Substitutions in an antibody Fv against a mycobacterial FHA domain-containing protein

The target was an FHA domain-containing protein from Mycobacterium kubicae.

Target sequence: MRSRVRATVGRSSTNDIVLDDGLVSRVHAILVSTSAGVEIRDINSRNGTFVNGSRVGRALLRNGDIVTIGNTAFAVSGTELVPYRSRPAGCAPVSWRRPAW

Starting Fv, numbered sequentially along each chain: VH: QVQLQQSGPGLVKPSQTLSLTCGISGDSLSSSDNILNWLRQSPSRGLEWLGRTLLLTKVHNDYAVSMKSRITINPDTSRNQFSLQLNSVTPEDTAVYYCARIFPGESRNGYDIGDVWGRGTLVTVSS VL: QSVLTQPPSASGTPGQRVTISCSGSSSNIGSSDVNWYQQVPGKPPKLLIYYSNKRPSGVSDRFSGSKSGTSASLAISGLQSEDEADYYCEAIEAYNEDYVFGGGTKLTVL

Predicted structure:
């Protein structure tokens, strides 16, 4: 079974998931479908990719895992990353889609 | 076991194009692990990063600012290799050139993908 | 001239602890993790420390890294003759994302 890149994550507008965040590298991480599930892989980013608070080079994602890149968190839901919103009342959500820098 | 095998001429005349190739054995270039770099090392400049290619659904190239006007890196999946071209060389481009796959970090599953380097190719730029 | 500054040489006797410094700026070490590479004469570099303080599999726990502010340090405890090599620090520039290196430190074991 071959691995397939499902999405790229980064600050550059060329990514599938664009994060307008100076802590995020231009091409920061990728999501890869493997026979064992979806894996997040850090592309030697400046500030790292985190799963449940731990910095990873790569990690097989499980339902309910929290992926953090820069100031943005995602919850793993099935085979997708969805924006994770856990913040005090009254704070604006962090948008993970932005125009070009 | 993954190995990188470098090839290319060791002598290039000033103003010509330096061309090197790095073949991959023990893995496929089309594997999604592909952060593939060119670096060089000389006594006067030490170790320098030249650029990388990321073969994803698209090819993403990043080049050192000082090199970007002269450098091209191309992956070639059909030959399982990637190349470096550096235009308009001068004697200051004399160096040992390395290709490397560098993937620092730990997997949550305990798998650690270490670095792999070619043996280096001395390229001398001289008339 | 290298972007990051390292002393050109360091030395110690077997069993000693030696440190190698690496100085940068807020735009590189101050905003990036630092990697360290070991290069034995005649061989390509090899990753020794990543994420400022972690070791790949197979690297002795005698090697440790740390980072504070715009500086990083590699420490080698229990110095052995096979530690004689060149050592390079590396960081990532904040805006252009260039990988930048120190000039290297030649470690001699006396």
């Amino acid at each position: 079974m071959r691995s397939r890149v499902r999405a790229t994550v980064g600050r550059s507008s060329t990514n599938d998931i664009v994060l307008d965040d100076g802590l995020v590298s231009r091409v920061h991480a990728i999501l890869v479908s493997t026979s064992a599930g979806v894996e997040i892989r850090d592309i030697n980013s400046r500030n790292g990719t985190f799963v449940n608070g731990s910095r990873v080079g790569r990690a097989l994602l499980r339902n309910g895992d929290i992926v953090t890149i820069g100031n943005t968190a995602f919850a793993v839901s099935g085979t997708e990353l969805v924006p994770y919103r856990s913040r005090p009342a009254g704070c604006a959500p962090v948008s993970w889609r932005r125009p070009a820098w | 076991q993954v190995q990188l095998q470098q090839s290319g001429p060791g002598l290039v005349k000033p103003s010509q194009t330096l061309s090197l190739t790095c073949g991959i054995s023990g893995d496929s270039l089309s594997s999604s692990d592909n952060i593939l770099n060119w670096l060089r090392q000389s006594p006067s400049r030490g170790l320098e990063w030249l650029g990388r290619t990321l073969l994803l659904t698209k090819v993403h190239n990043d080049y050192a600012v000082s090199m970007k006007s002269r450098i091209t890196i191309n992956p070639d999946t059909s030959r399982n290799q990637f190349s470096l071209q550096l235009n308009s060389v001068t004697p200051e481009d004399t160096a040992v050139y390395y290709c490397a796959r560098i993937f620092p970090g730990e997997s949550r599953n305990g798998y650690d993908i270490g670095d792999v380097w070619g043996r280096g190719t001395l390229v001398t730029v001289s008339s | 001239q290298s972007v990051l500054t390292q002393p050109p040489s360091a030395s110690g006797t077997p069993g000693q602890r030696v440190t190698i410094s690496c100085s940068g700026s807020s735009s590189n070490i101050g905003s990036s993790d630092v990697n360290w590479y070991q290069q034995v004469p005649g061989k390509p570099p090899k990753l020794l420390i990543y994420y400022s303080n972690k070791r790949p599999s197979g690297v002795s726990d005698r090697f440790s890294g740390s980072k504070s502010g715009t500086s990083a340090s590699l420490a080698i405890s229990g110095l052995q003759s096979e530690d004689e090599a060149d050592y390079y620090c590396e960081a990532i520039e904040a805006y252009n994302e260039d990988y930048v290196f120190g000039g290297g430190t030649k470690l001699t074991v006396l």

All structures and binding effects here were computed rather than measured, so they may be mistaken.

Round 1 combined VL Tyr51Phe with VL Tyr95Phe, and the design ranked about level with the starting Fv. Each substitution removed a hydroxyl but kept the ring. In CDR-L2, Tyr51 had packed against target Arg55, and phenylalanine also reached Val56 and Gly57. In CDR-L3, position 95 lost its backbone hydrogen bond to target Arg26, while VH Phe103 gained packing with target Ile43. Gains and losses may have cancelled, and the starting design remained the incumbent.

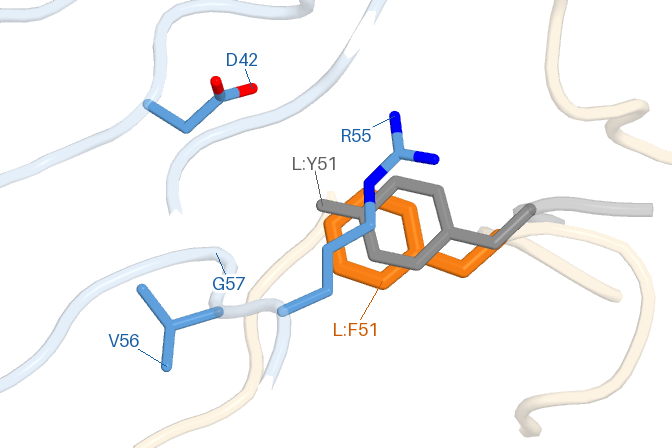
VL Tyr51Phe near target Asp42, Arg55, Val56 and Gly57, with the old side chain gray, the new one orange and target residues blue. Throughout, dashed lines are the polar contacts of just the one model drawn; the text follows the consensus of the predictions, so the two can differ.

Round 2 paired VH Gly105Arg with VL Ser31Thr, and predicted affinity decreased. Gly105, in CDR-H3, had grazed target Gly57, whereas arginine found no stable partner. In CDR-L1, the backbone hydrogen bond from position 31 to target Arg46 gave way to faint contact. The Fv shifted, gaining contacts with target Thr14 and Gly57 but losing others with Val32, Arg41 and Asn44. Either substitution could have been responsible.

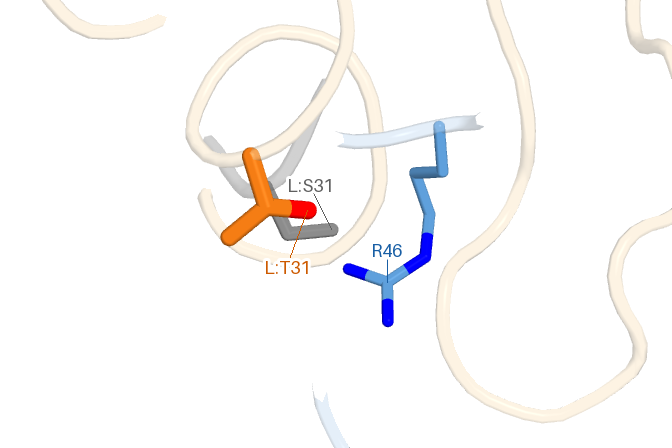
VL Ser31Thr beside target Arg46.

Round 3 tested VL Glu97Met, which ranked far lower. This CDR-L3 glutamate had formed salt bridges with target Arg11 and Arg26, packed against Ser25 and Arg26, and hydrogen-bonded to the Arg26 backbone. With methionine, the complex could not be modelled with confidence. Methionine has similar reach but no charge, which suggested that the carboxylate anchored the Fv to these basic loops.

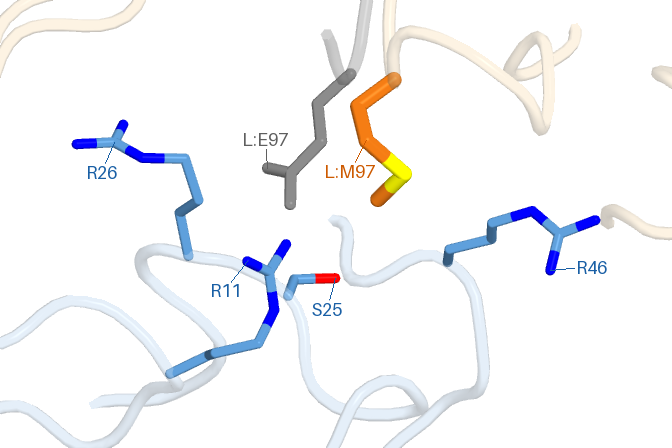
VL Glu97Met among target Arg11, Ser25, Arg26 and Arg46.

Round 4 introduced VH Tyr111Pro, and predicted affinity increased. The CDR-H3 tyrosine had made no lasting target contact, but the proline backbone accepted a hydrogen bond from target Arg58. Nearby, VH Glu106 gained a backbone pairing with Arg58 and VH Asn109 bonded to the target Leu60 backbone; farther off, VH Leu56 reached target Val5. Proline restricts backbone rotation, so it may have shaped the loop to lie along this target strand. This design became the incumbent.

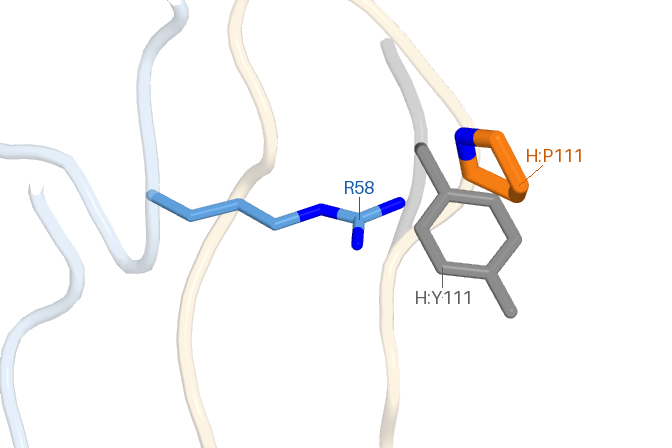
VH Tyr111Pro beside target Arg58.

Round 5 tried VH Glu106Tyr, which came out behind in the prediction. Tyrosine kept the backbone hydrogen bonds to target Gly57 and Arg58. However, VH Asn109 stopped packing against target Leu60, VH Pro111 lost its Arg58 bond, and VL Tyr99 lost its bond to target Asn44. The bulky ring may have disturbed the loop, or the negative charge may have been useful near so many arginines.

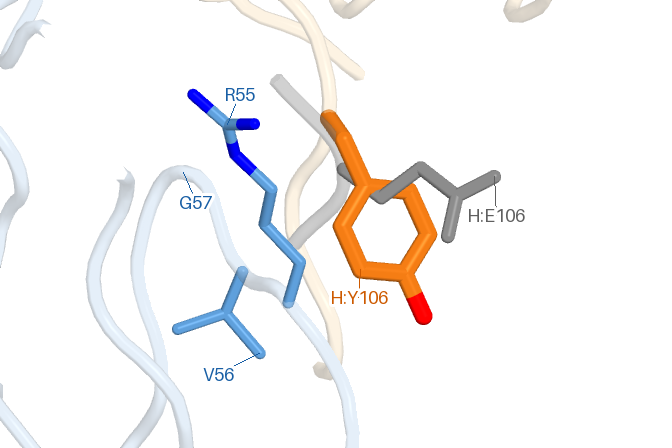
VH Glu106Tyr near target Arg55, Val56 and Gly57.

Round 6 made VL Tyr51Val, and the design ranked lower. In the incumbent, Tyr51 both packed against target Arg55 and hydrogen-bonded to the Val56 backbone. Valine, short and nonpolar, kept only the packing. VH contacts with target Ile43, Asn44 and Arg58 also disappeared, hinting that the tyrosine helped seat the wider interface.

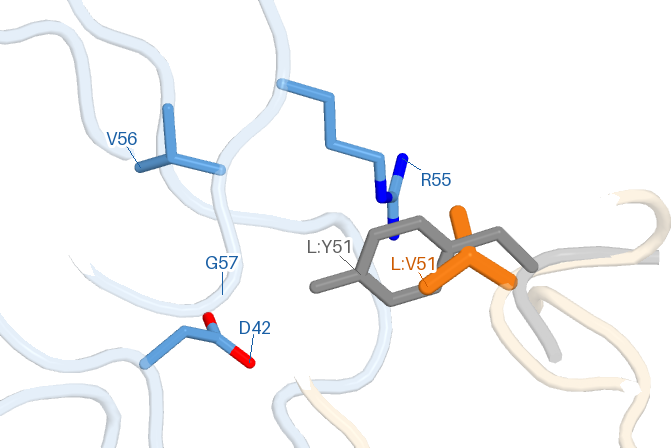
VL Tyr51Val near target Asp42, Arg55, Val56 and Gly57.

Round 7 combined VH Asp33Glu with VH Asn109Met, and predicted affinity was lower. In this comparison, CDR-H1 position 33 only brushed target Arg41 with either acid. Asn109 had bonded to and packed against target Leu60, while methionine held no contact, and the backbone bonds from VH Glu106 and Pro111 to target Gly57 or Arg58 vanished. Losing the polar amide plausibly loosened CDR-H3, although neither substitution was tested alone.

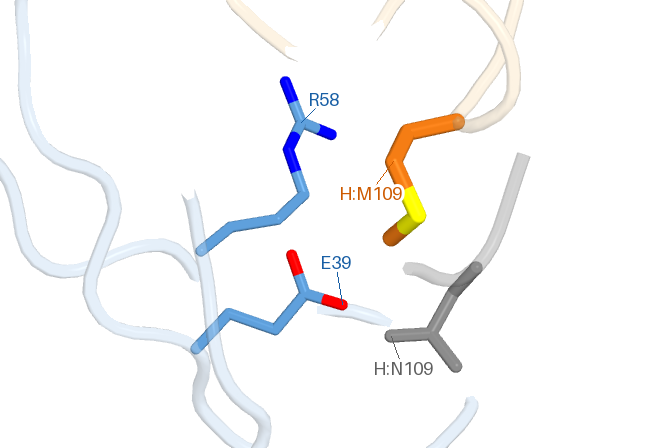
VH Asn109Met near target Glu39 and Arg58, with the old binder laid onto the new pose.

Round 8 brought together VH Lys58Gln and VL Glu97Thr, and the design fell far behind in the prediction. Lys58, in CDR-H2, had been only marginally in contact with target Thr14, whereas Glu97 had held the salt bridges to target Arg11 and Arg26. No reliable binding arrangement emerged. Given round 3, the short, neutral threonine was the likelier cause.

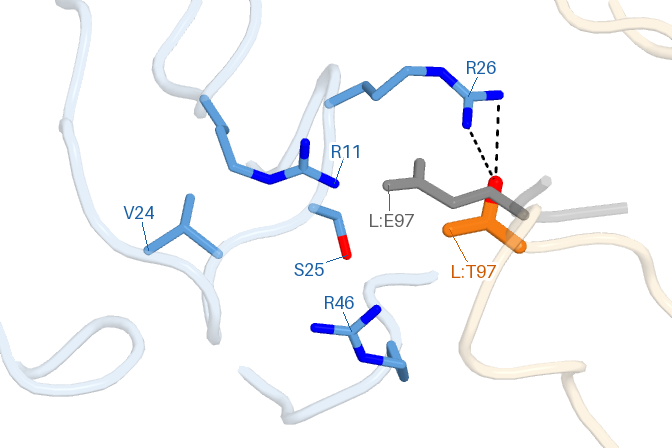
VL Glu97Thr among target Arg11, Val24, Ser25, Arg26 and Arg46.

Round 9 tested VL Tyr51Phe alone, and it ranked lower. The ring packed against target Arg55 and Val56 but, without a hydroxyl, made no hydrogen bond to the Val56 backbone. VH Asn109 also lost its bond to target Leu60. Round 1 had included a second substitution and begun from a design lacking the Val56 bond, so the hydroxyl's value may have depended on context.

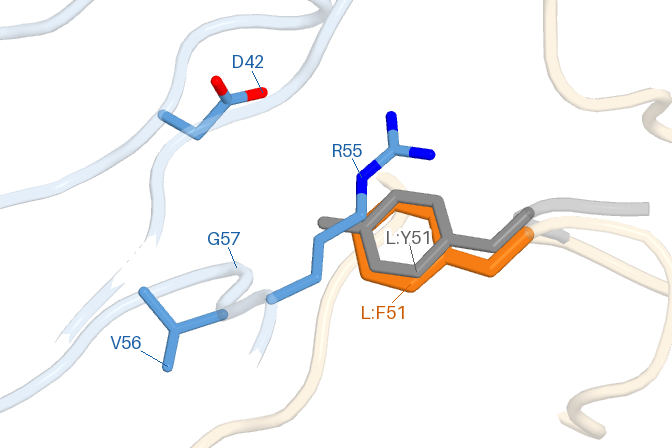
VL Tyr51Phe near target Asp42, Arg55, Val56 and Gly57.

Round 10 introduced VH Gly26Lys, and predicted affinity was essentially unchanged. Neither residue at this CDR-H1 position engaged the target, so the added charge was probably too distant to matter. The round 4 design stayed the incumbent.

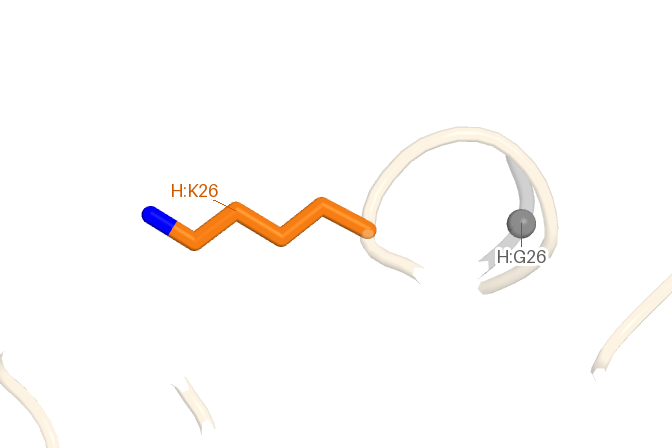
VH Gly26Lys, with the old binder laid onto the new pose and no target residue close enough to draw.

Round 11 paired VH Ser107Asp with VL Ile92Thr, and predicted affinity decreased sharply. In CDR-H3, aspartate kept the serine's packing against target Arg58 but lost its hydrogen bond and formed no salt bridge. In CDR-L3, threonine packed against target Arg46 as isoleucine had. VL Ser31 gained a bond to Arg46, but CDR-H3 lost contacts with target Asn44, Arg58 and Leu60. Placing an acid beside an arginine did not guarantee a pairing, though the cost could not be assigned to either substitution.

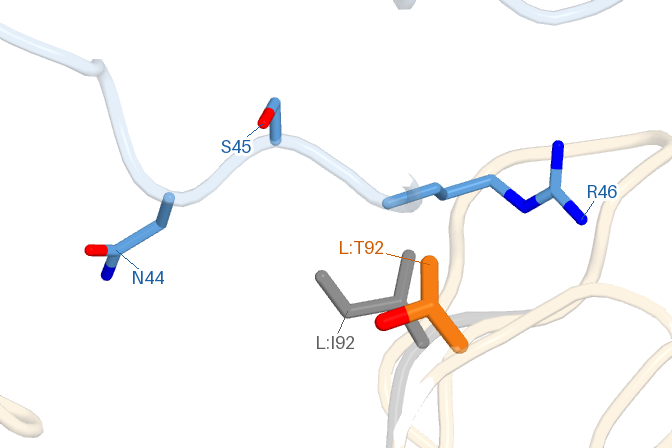
VL Ile92Thr near target Asn44, Ser45 and Arg46.

Round 12 combined VH Leu56Val with VL Tyr99His, and the design ranked higher. In CDR-H2, valine kept the leucine's packing against target Thr8 and Ile30 and exchanged Val5 for Arg6. Its neighbours gained contacts: VH Arg52 bonded to the target Val27 backbone, VH Leu54 packed against Ile30, and VH His60 against Thr8. In CDR-L3, histidine only grazed target Asn44, where tyrosine had bonded and packed. The VH Pro111 bond to target Arg58 and VL Ala94 packing against target Arg46 also lapsed. The smaller valine may have let CDR-H2 settle closer, but its effect was not isolated. Both substitutions entered the incumbent.

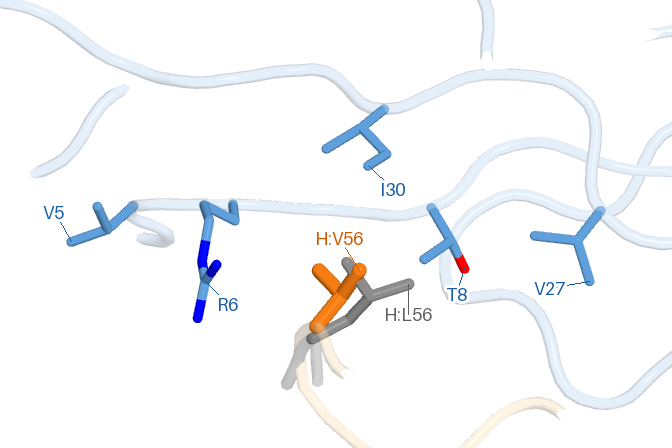
VH Leu56Val against target Val5, Arg6, Thr8, Val27 and Ile30.

Round 13 tried VH Pro104Gln, which came out about even in the prediction. The CDR-H3 proline had packed against target Asn44, while glutamine lightly touched Asp42, Ile43, Asn44, Gly57 and Arg58. That particular packing therefore seemed dispensable, but the incumbent kept its proline.

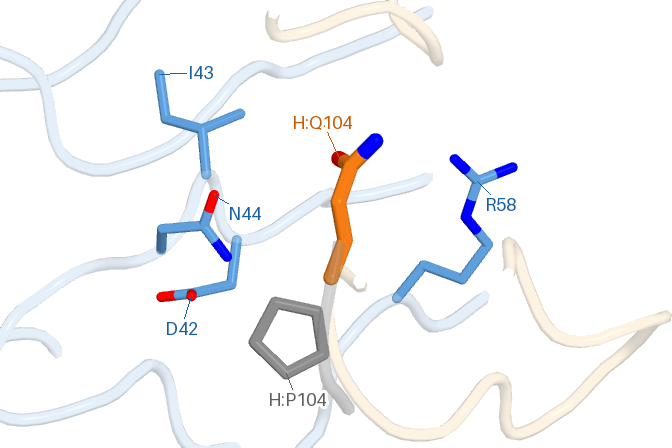
VH Pro104Gln near target Asp42, Ile43, Asn44 and Arg58.

Round 14 made VH Asn34Arg, and predicted affinity was lower. The CDR-H1 asparagine had held no target contact, and arginine brought a positive charge close to target Arg41 and Arg58. Neighbouring CDR-H1 residues gained contacts, but VH Arg52, VH Ile113 and VL Ser27 lost theirs with target Val27, Arg58 and Arg46, respectively. Charge repulsion was the likely explanation.

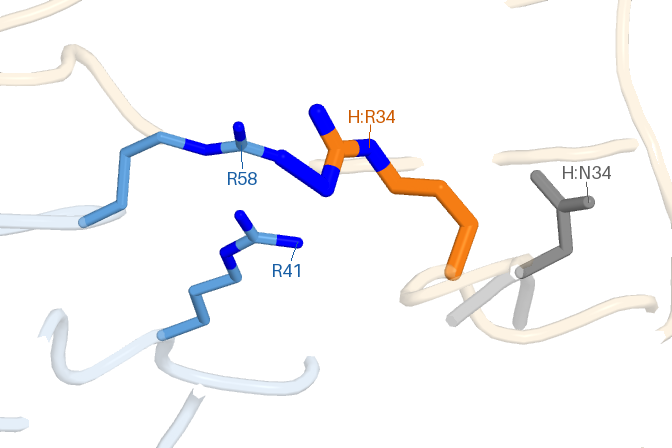
VH Asn34Arg near target Arg41 and Arg58.

Round 15 paired VL Ile92Ser with VL Glu93Asp, and the design came out behind in the prediction. Both CDR-L3 positions kept their backbone hydrogen bonds to target Arg46, and position 92 still packed against it. Only the packing of VL Ser32 against Arg46 was lost. The shorter side chains may have enclosed the arginine less snugly, but the contacts explained little.

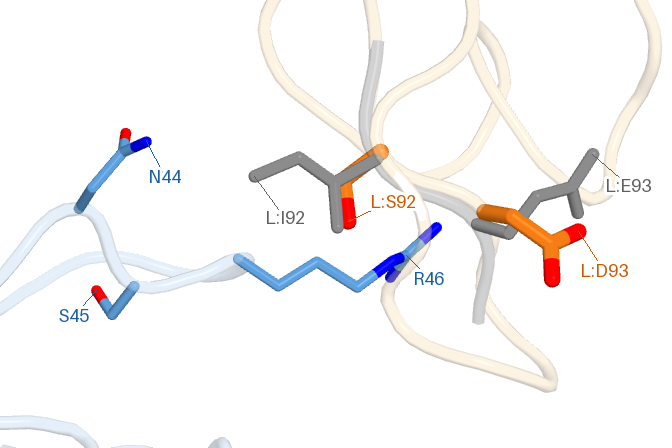
VL Ile92Ser and Glu93Asp near target Asn44, Ser45 and Arg46.

Round 16 combined VH Ser107Glu with VH Asn109Leu, and predicted affinity decreased. Glutamate lost the serine's packing against target Arg58. Leucine packed there instead, giving up the asparagine's hydrogen bond and packing at target Leu60. VH Lys58 gained contact with target Thr14, but VH Glu106 and Arg108 lost their backbone pairing with target Gly57 or Arg58. As in rounds 7 and 11, CDR-H3 appeared to loosen when these small, neutral, polar residues were replaced.

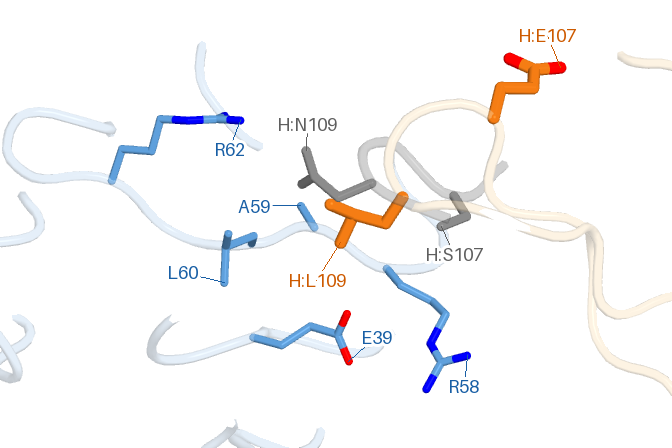
VH Ser107Glu and Asn109Leu near target Glu39, Arg58, Ala59, Leu60 and Arg62.

Round 17 brought together VH Ile35Met and VH Phe103Gln, and the design came out ahead in the prediction. In CDR-H1, methionine packed against target Ile43 as isoleucine had. In CDR-H3, phenylalanine had grazed target Asp42, and glutamine grazed both Asp42 and Ile43. The clearer changes lay elsewhere: VH Ser107 and Pro111 regained hydrogen bonds to target Arg58, and the VH Ser31 backbone bonded to target Arg6. The more flexible side chains may have eased the fit of both loops, and the pair joined the incumbent.

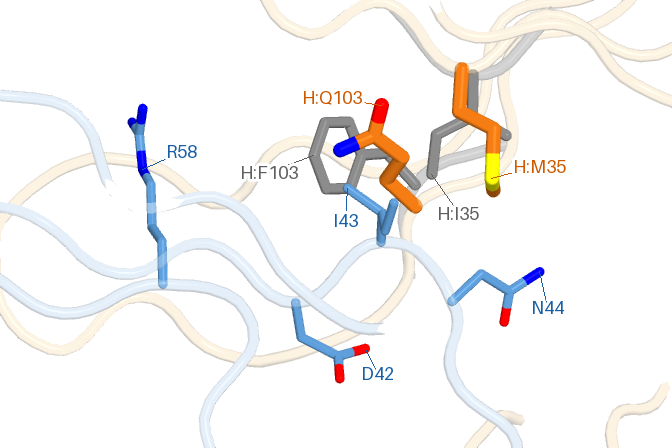
VH Ile35Met and Phe103Gln near target Asp42, Ile43, Asn44 and Arg58.

Round 18 tested VL Glu97Ile, and predicted affinity was far lower. Isoleucine still packed against target Arg26 but could make neither the salt bridges to Arg11 and Arg26 nor the hydrogen bond to the Arg26 backbone. Bonds to target Arg46 and Arg58 were lost elsewhere. As with methionine, hydrophobic bulk apparently could not replace the carboxylate.

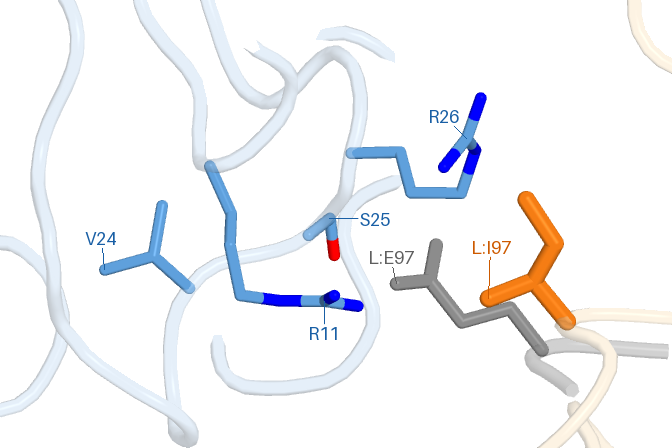
VL Glu97Ile among target Arg11, Val24, Ser25 and Arg26.

The round 17 design was the best overall, ranking far higher than the start, with a confidently modelled interface. It carried VH Ile35Met, Leu56Val, Phe103Gln and Tyr111Pro, together with VL Tyr99His.

Final sequence: VH: QVQLQQSGPGLVKPSQTLSLTCGISGDSLSSSDNMLNWLRQSPSRGLEWLGRTLLVTKVHNDYAVSMKSRITINPDTSRNQFSLQLNSVTPEDTAVYYCARIQPGESRNGPDIGDVWGRGTLVTVSS VL: QSVLTQPPSASGTPGQRVTISCSGSSSNIGSSDVNWYQQVPGKPPKLLIYYSNKRPSGVSDRFSGSKSGTSASLAISGLQSEDEADYYCEAIEAYNEDHVFGGGTKLTVL

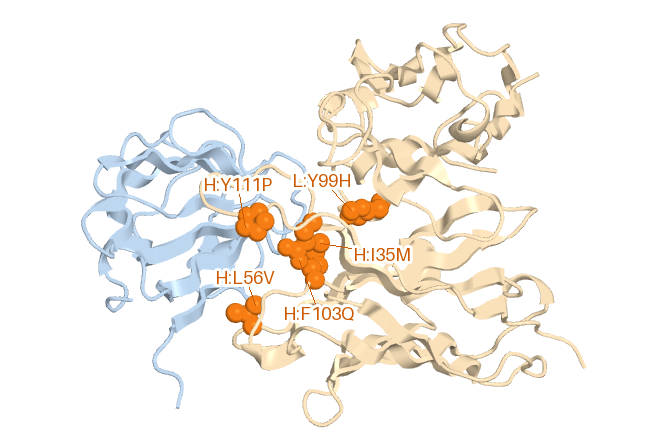
The whole final complex, with the target pale blue, the binder pale orange and side chains that differ from the start as orange spheres.

Above all, the predictions favored glutamate at VL 97, facing target Arg11 and Arg26; every design without it ranked far lower. Other acids complemented this arginine-rich surface in the final model, with VH Asp62 at target Arg26, VH Asp33 at Arg41 and VL Asp33 at Arg55. Tyrosine was preferred at VL 51, beside target Arg55, while VL Ile92 and Glu93 helped CDR-L1 cradle target Arg46.

Along target Gly57 to Leu60, the predictions favored a CDR-H3 able to pair backbone to backbone, with glutamate at VH 106, proline at 111 and, less certainly, small neutral polar residues at 107 and 109. VH Arg108 added a salt bridge to target Asp65. Moderately sized nonpolar residues suited target Ile30 and Ile43, met by VH Leu54, Val56 and Met35, although the valine and methionine arrived only in paired substitutions. VH 26 and 104 each tolerated the change tried.

The predictions argued against neutral residues at VL 97, positive charge at VH 34 near target Arg41 and Arg58, and substitutions that disturbed the run of CDR-H3 along the target strand, even those that offered a seemingly complementary charge.